Scientist: The target is UPF0102 protein C0582_04180 from Alphaproteobacteria, possibly just one domain of it. Its site is a largely helical face rich in aromatic and aliphatic side chains.

Target sequence: MIFVHLKKIFSTSTQKRYWPWLRGYAAELLASSYLLFCGYKIIAHRVKTPYGEIDLIAKKGSAYIFIEVKYRAHHHQGAYALTHKQIRRITQAATSYQRNIPPTAQIRFDVILINRYYQLKHHLNALSIDHAH

Starting minibinder, 93 residues: MDEDEIEELKKLREEMRKLFKKLSESPKSERKKKALKALEEKLDDFDDVVKEIEKNKKMDPKERKIAIRELIKAMKRILKFFKKFREELKKEQ

In silico complex, binder last:
């Protein structure tokens, strides 16, 4: 999965676009490792849907957790906040994915923040499905 | 090219591999074994990333150095989580 993506980047991408991608990779690697340590099962990474890309999908118990990984230089109050547009995109993308999970499963939306020192904060239930209304 | 930073990255990866092996040899639950196997697959991907960074002559040297430093930061944080995890396993004995 990631190996095929890396070869495409190294073969075709311009050097100016390489750094943002690698920062994203490092952040996702850290988030994935944190989640595994906390007992989550990682279901999928960078899942493409008609409504956008889902960064991480994890499972813990009967819950399926859709996770947005955000890089912010500092962990200040409100750093995990998402705009209404971002919330609608993520909830629509998650709805599109629900075909692949049990209809009775609990759905949760989390945000993982990573700062410039690669310190991690995990905000559970950072999004509400009702918030989109 | 900054070979010192590449060597530091490889050293951190080797330290992670050794720690991962020790955690795998002390199974406490099947769930923890599955989680460690999933991380092992991620570490194999990491080896591929390091190899491609070493071989990529098209990458701007300044951006390459930044990329390596960011990977080092991330790996150090991952090691910290696993060292803490190992300490918690010792308390369960």
């Amino acid at each position: 999965m990631i190996f095929v993506h890396l070869k495409k980047i190294f073969s075709t991408s311009t050097q100016k676009r390489y750094w943002p991608w690698l920062r994203g990779y490092a952040a996702e690697l850290l988030a994935s490792s944190y989640l595994l340590f906390c007992g989550y099962k990682i279901i999928a990474h960078r899942v493409k849907t008609p409504y956008g890309e889902i960064d991480l999908i994890a499972k813990k118990g009967s819950a399926y957790i859709f996770i947005e990984v955000k890089y912010r230089a500092h962990h200040h109050q409100g750093a995990y906040a998402l705009t209404h547009k971002q919330i609608r995109r993520i909830t629509q993308a998650a709805t599109s994915y629900q075909r692949n999970i049990p209809p009775t499963a609990q759905i949760r939306f989390d945000v993982i923040l990573i700062n410039r020192y690669y310190q991690l904060k995990h905000h559970l239930n950072a999004l509400s499905i009702d918030h989109a209304h | 090219m900054d070979e010192d930073e590449i060597e530091e990255l490889k050293k951190l990866r080797e330290e992670m591999r050794k720690l991962f092996k020790k955690l795998s040899e002390s199974p406490k639950s099947e769930r923890k074994k599955k989680a460690l196997k999933a991380l092992e697959e991620k570490l194999d991907d990491f080896d591929d990333v390091v190899k491609e960074i070493e071989k990529n002559k098209k990458m701007d040297p300044k951006e390459r150095k930044i990329a390596i430093r960011e990977l080092i930061k991330a790996m150090k944080r991952i090691l910290k989580f696993f060292k803490k995890f190992r300490e918690e396993l010792k308390k369960e004995q």

Colleague: All structures and binding effects here are model predictions, and experiments might disagree.

Scientist: Would the binder's Ala38 to His and Glu63 to Arg leave it binding any differently?

Colleague: Yes, more weakly, by prediction. Ala38 has no steady contact, and Glu63 only grazes target Lys16, Tyr18 and Trp19. Arginine might repel that lysine, but the mutant has no reliable pose to check.

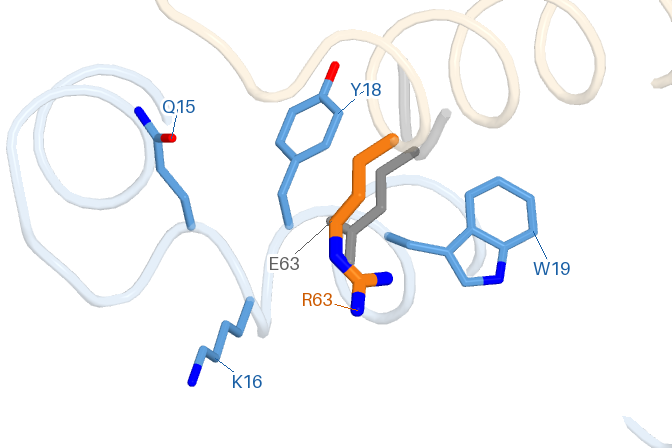
Glu63 to Arg near target Lys16, Tyr18 and Trp19, with the old side chain gray, the new one orange and target residues blue. In every panel, a dashed line is a polar contact in that particular model; some don't hold up in repeat predictions, and the text doesn't count them.

Scientist: Would you expect Asp48 to Gly and Ala67 to Arg to loosen the hold?

Colleague: Yes, the predicted hold loosens, and the placement becomes uncertain. Glycine removes the side chain resting on target Phe3, while arginine may crowd target Tyr18, Trp19 and Leu22, which alanine just brushes.

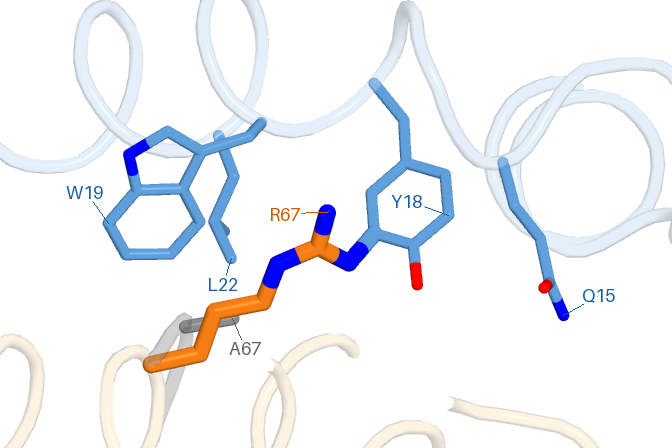
Ala67 to Arg near target Tyr18, Trp19 and Leu22.

Scientist: Which way does affinity move with Glu70 to Val and Arg77 to Asp?

Colleague: Downward in the model, with no dependable pose. Glu70 hydrogen-bonds to target Tyr118, and Arg77 to that tyrosine's backbone. These shorter replacements probably preserve neither bond.

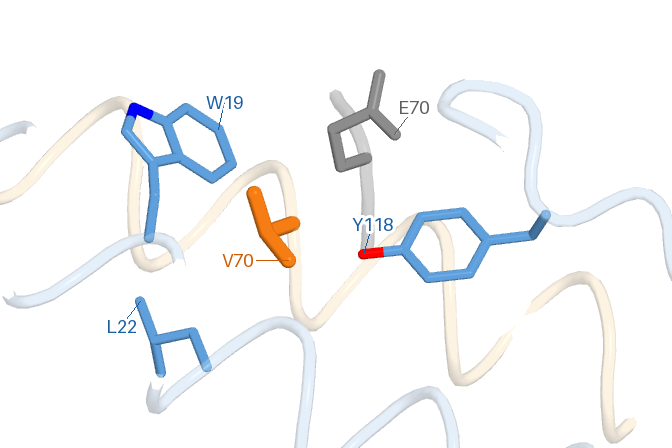
Glu70 to Val near target Trp19, Leu22 and Tyr118.

Scientist: Would Ala67 to Ile and Leu71 to Glu be a step backward?

Colleague: Yes, predicted binding worsens, and no clear arrangement emerges. Both original residues lightly touch target Leu22. Isoleucine may be too bulky there, and glutamate brings charge to a greasy surface.

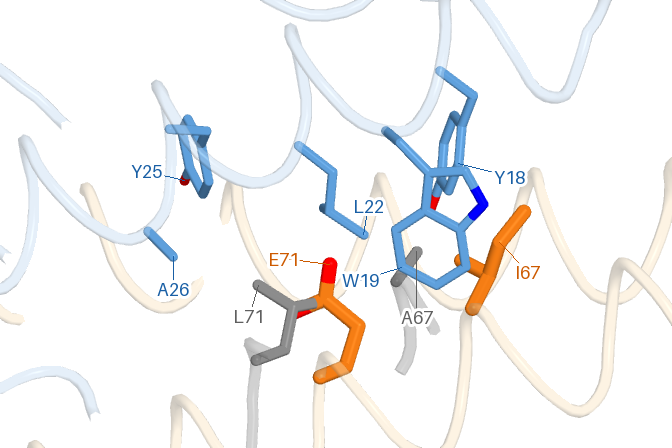
Ala67 to Ile and Leu71 to Glu near target Trp19, Leu22 and Ala26.

Scientist: Rate Ala38 to Arg with Arg77 to Tyr.

Colleague: Harmful, most likely, with the pose unresolved. Ala38 has no steady contact to lose, but Arg77 lies against target Leu30 and Tyr118. A rigid ring may not reproduce its backbone hydrogen bond.

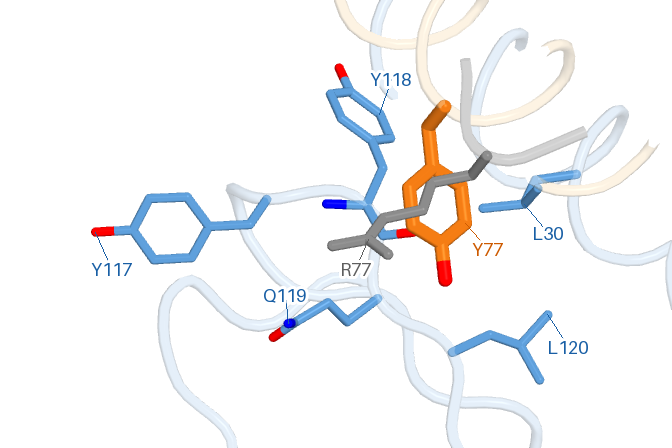
Arg77 to Tyr near target Leu30 and Tyr118.

Scientist: Would Phe46 to Asn and Met59 to Ile change the binding?

Colleague: Yes, it is predicted to weaken, without a trustworthy pose. Phe46 covers target Leu29, a poor partner for small, polar asparagine. Branched isoleucine may also fit target Tyr18 less well than flexible methionine.

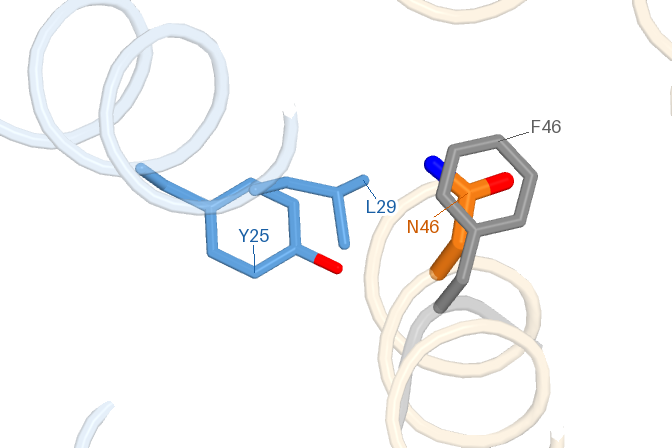
Phe46 to Asn near target Tyr25 and Leu29.

Scientist: Would Ala35 to Phe and Glu70 to Lys loosen the hold?

Colleague: Yes, the model has it loosening, and cannot place the binder confidently. Ala35 skims target Leu36, perhaps with little room for a ring. Lysine reverses the charge near target Arg23 and may disrupt the Tyr118 bond.

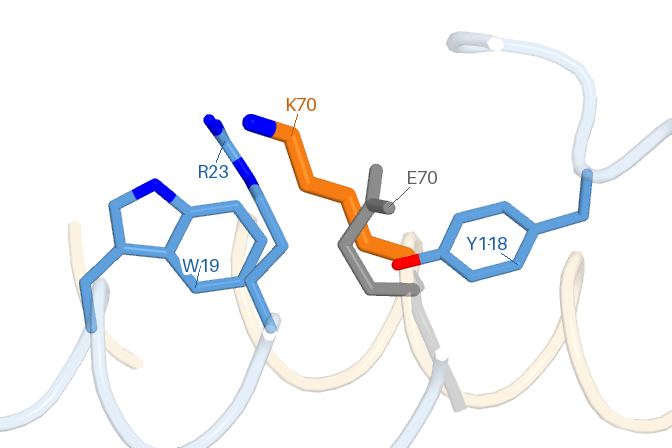
Glu70 to Lys, overlaid on the earlier design's pose, near target Trp19, Arg23 and Tyr118.

Scientist: Where does affinity go with Arg77 to Ile and Phe82 to Leu?

Colleague: Downward, as computed, with the pose in doubt. Phe82 hardly meets target Ser33, whereas isoleucine cannot supply Arg77's hydrogen bond. That makes position 77 the likelier cause.

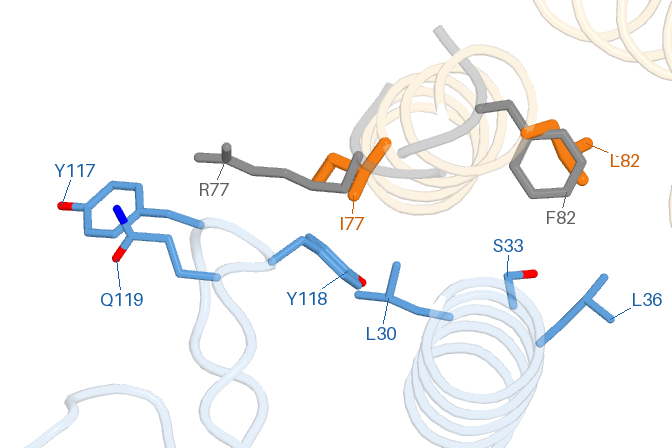
Arg77 to Ile and Phe82 to Leu near target Leu30, Ser33 and Tyr118.

Scientist: Would Ala35 to Ser and Ile78 to Val be a step backward?

Colleague: No, a large predicted step forward, and this mutant becomes the working design. Where alanine only skimmed target Leu36, serine nestles against target Ile42 and hydrogen-bonds to its backbone. Valine keeps target Leu29 and Leu30 but leaves Ser33, which binder Phe81 now contacts. The new bond and the trimmed bulk may both help.

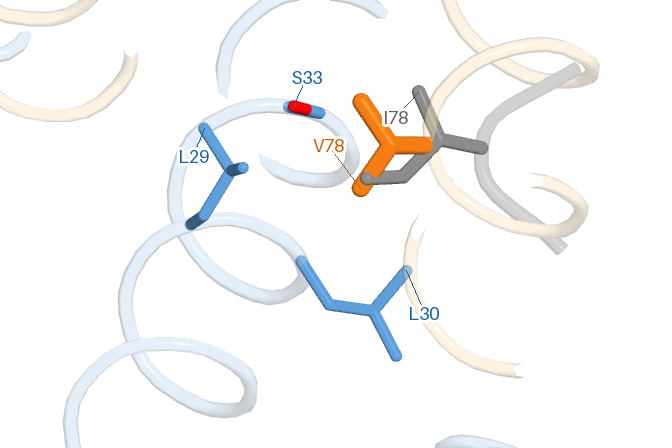
Ile78 to Val near target Leu29, Leu30 and Ser33.

Scientist: Rate Leu39 to Asn with Lys42 to Thr.

Colleague: Very harmful, most likely, leaving no convincing pose. Leu39 sits against target Ser32, while Lys42 forms a salt bridge with target Glu28 and leans on His45. Asparagine is less hydrophobic than leucine, and threonine is probably too short for lysine's partners.

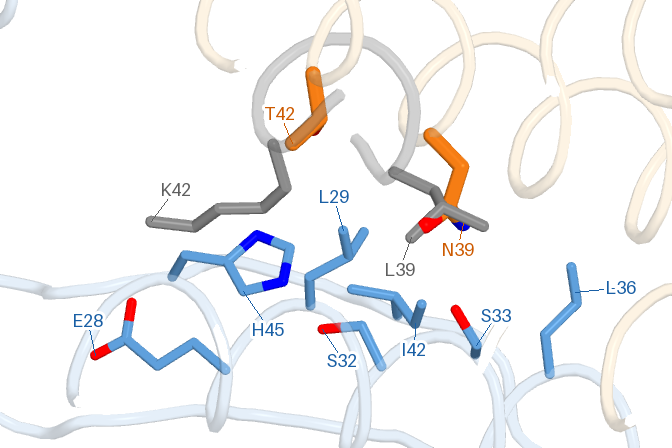
Leu39 to Asn and Lys42 to Thr, overlaid on the earlier design's pose, near target Glu28, Ser32 and His45.

Scientist: Would Lys32 to Phe and Ile66 to Asp bind any differently from the working design?

Colleague: Yes, more strongly in the prediction, so both carry forward. Phenylalanine, in a binder loop, keeps lysine's contact with target Leu36 and adds Gly39 and Lys41. Position 66 touches target Trp19 either way, so the ring's wider coverage is the more plausible reason.

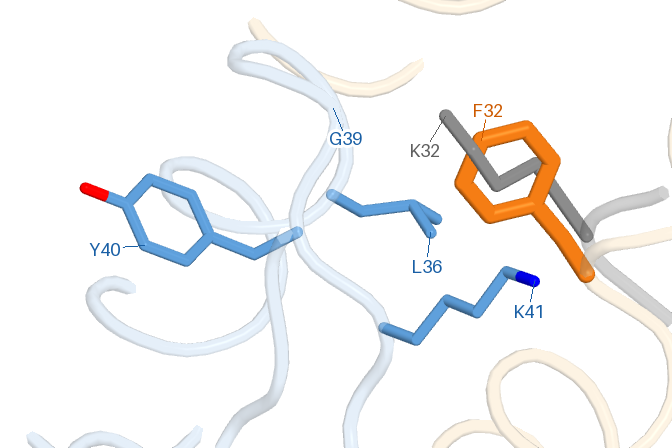
Lys32 to Phe near target Leu36, Gly39 and Lys41.

Scientist: Would you expect Ser35 to Phe and Glu70 to Ile to loosen the hold?

Colleague: Yes, the computed hold loosens greatly. Phenylalanine trades the bond to target Ile42 for contact with Leu36, and binder Phe32 loses target Gly39 and Lys41. Isoleucine adds target Leu22 but gives up glutamate's Arg23 salt bridge and Tyr118 hydrogen bond. Greasy contact apparently cannot repay those losses.

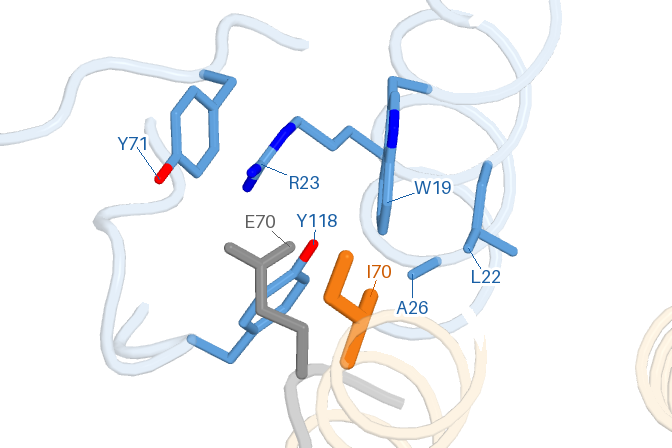
Glu70 to Ile near target Trp19, Leu22, Arg23 and Tyr118.

Scientist: Which direction does affinity take with Glu52 to Lys and Glu63 to Asp?

Colleague: Downward, the model says. Position 52 still rests on target Phe10, and 63 still grazes Gln15 and Trp19. Binder Asp48 slips off target Phe3 and Leu6, but the contacts give no clear explanation.

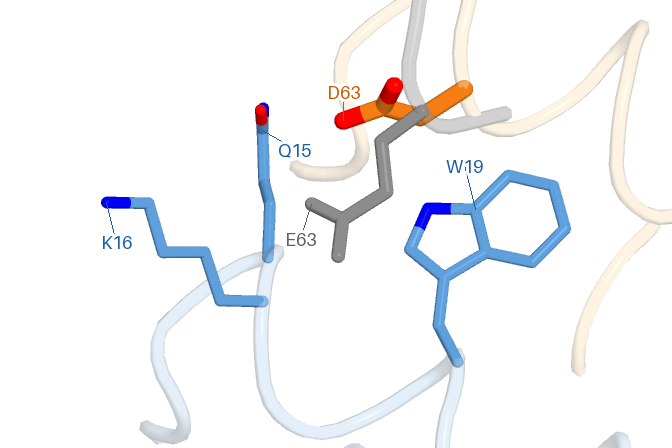
Glu63 to Asp near target Gln15, Lys16 and Trp19.

Scientist: Would Asp45 to Arg and Phe46 to Trp set the binder back?

Colleague: Yes, modelled binding worsens. Arginine keeps aspartate's contacts with target Ile2 and Tyr25. Tryptophan spreads from Tyr25 onto Ala26 and Leu29, but the hydrogen bond from the binder's backbone to Tyr25 disappears. That loss or the charge reversal could be responsible.

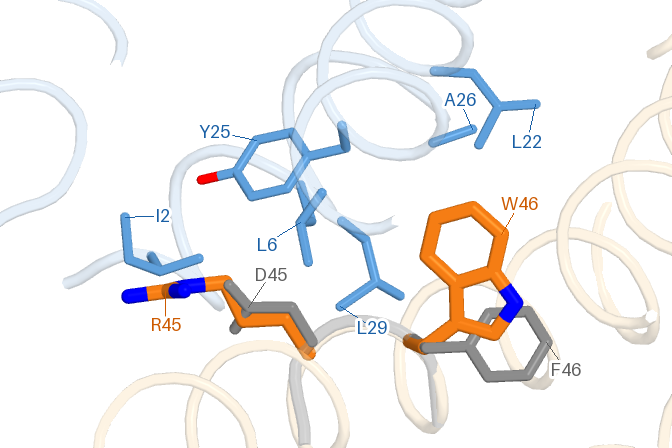
Asp45 to Arg and Phe46 to Trp near target Ile2, Tyr25, Ala26 and Leu29.

Scientist: Rate the binder's Leu36 to Met with Ile53 to Trp.

Colleague: Strongly harmful, most likely. Methionine, like leucine, scarcely reaches the target's own Leu36. Tryptophan keeps target Leu22 and adds packing and a hydrogen bond with Tyr18, so the contacts don't account for the drop.

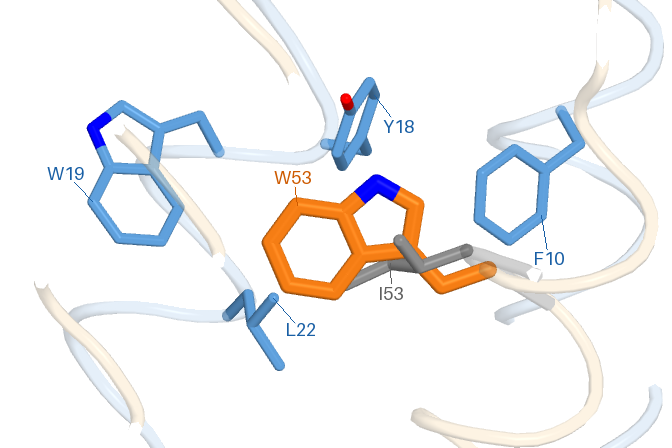
Ile53 to Trp near target Tyr18 and Leu22.

Scientist: Would Phe32 to Gln and Glu52 to Met alter the binding?

Colleague: Yes, it is expected to weaken. Glutamine keeps target Leu36 but drops Gly39 and Lys41, again suggesting that the ring helps. Methionine extends beyond target Phe10 to Phe3, Leu6 and Lys7, without rescuing the pair.

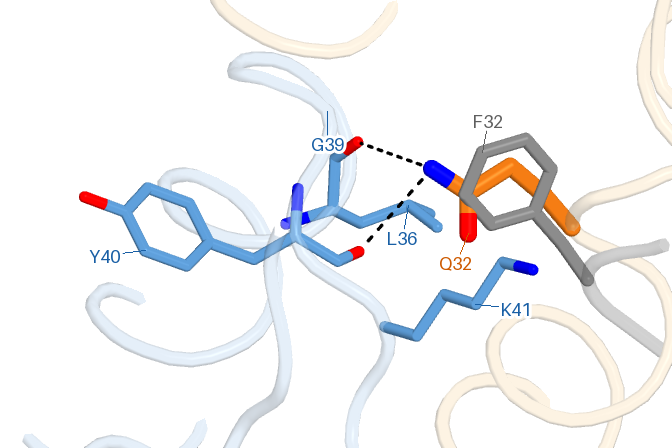
Phe32 to Gln near target Leu36, Gly39 and Lys41.

Scientist: Would Lys42 to Gln and Leu43 to Phe loosen the hold?

Colleague: No, the predicted hold tightens, and both are kept. Glutamine gives up the salt bridge to target Glu28 and a backbone bond to Tyr25, but hydrogen-bonds to Glu28's backbone and to Ser32, still touching His45. It also removes a positive charge near target Arg46, which may help. Phenylalanine takes over leucine's contact with target Leu29, and binder Leu39 joins it there. Either replacement could contribute.

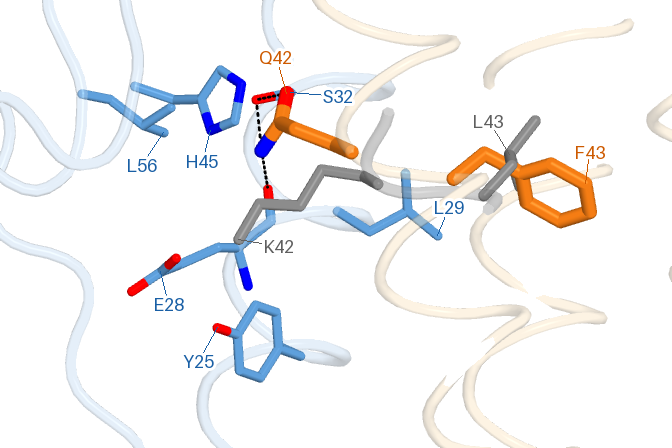
Lys42 to Gln and Leu43 to Phe near target Glu28, Leu29, Ser32 and His45.

Scientist: Which design is best overall?

Colleague: That last mutant, predicted to bind far better than the start, with a confidently modelled interface. It carries Phe32, Ser35, Gln42, Phe43, Asp66 and Val78.

Final sequence: MDEDEIEELKKLREEMRKLFKKLSESPKSERFKKSLKALEEQFDDFDDVVKEIEKNKKMDPKERKDAIRELIKAMKRVLKFFKKFREELKKEQ

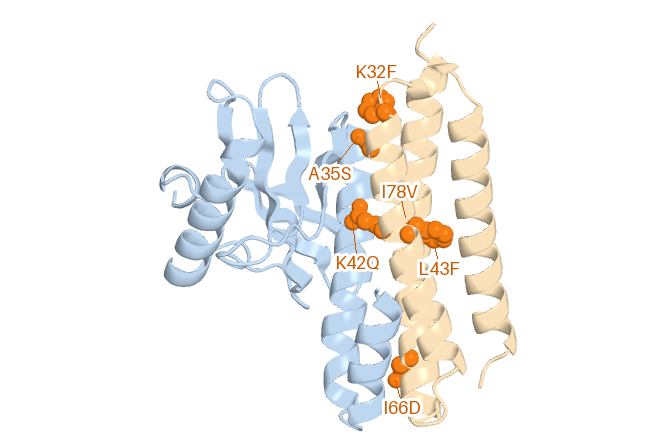
The final complex, with the target pale blue, the binder pale orange and side chains that differ from the start as orange spheres.

Scientist: So what does this target want from a binder?

Colleague: The predictions favor a hydrophobic center with well-placed polar partners around it, though paired replacements leave individual credit uncertain. The binder's Leu39, Phe43, Phe46 and Val78 cover target Leu29, its Val49, Ile53 and Leu71 meet target Leu22, and its Phe81 and Phe85 meet target Phe37.

Around these, the model prefers an aromatic ring at binder position 32, a small hydroxyl at 35 for the target's Ile42 backbone, and a neutral amide at 42. Glu70 suits target Arg23 and Tyr118, and Arg77 suits that tyrosine's backbone.

The predictions argue against bulk at binder positions 35, 53 and 67, polar replacements at 39, 46 and 71, and giving up Glu70 or Arg77. Extra contact alone is no guarantee of better predicted binding.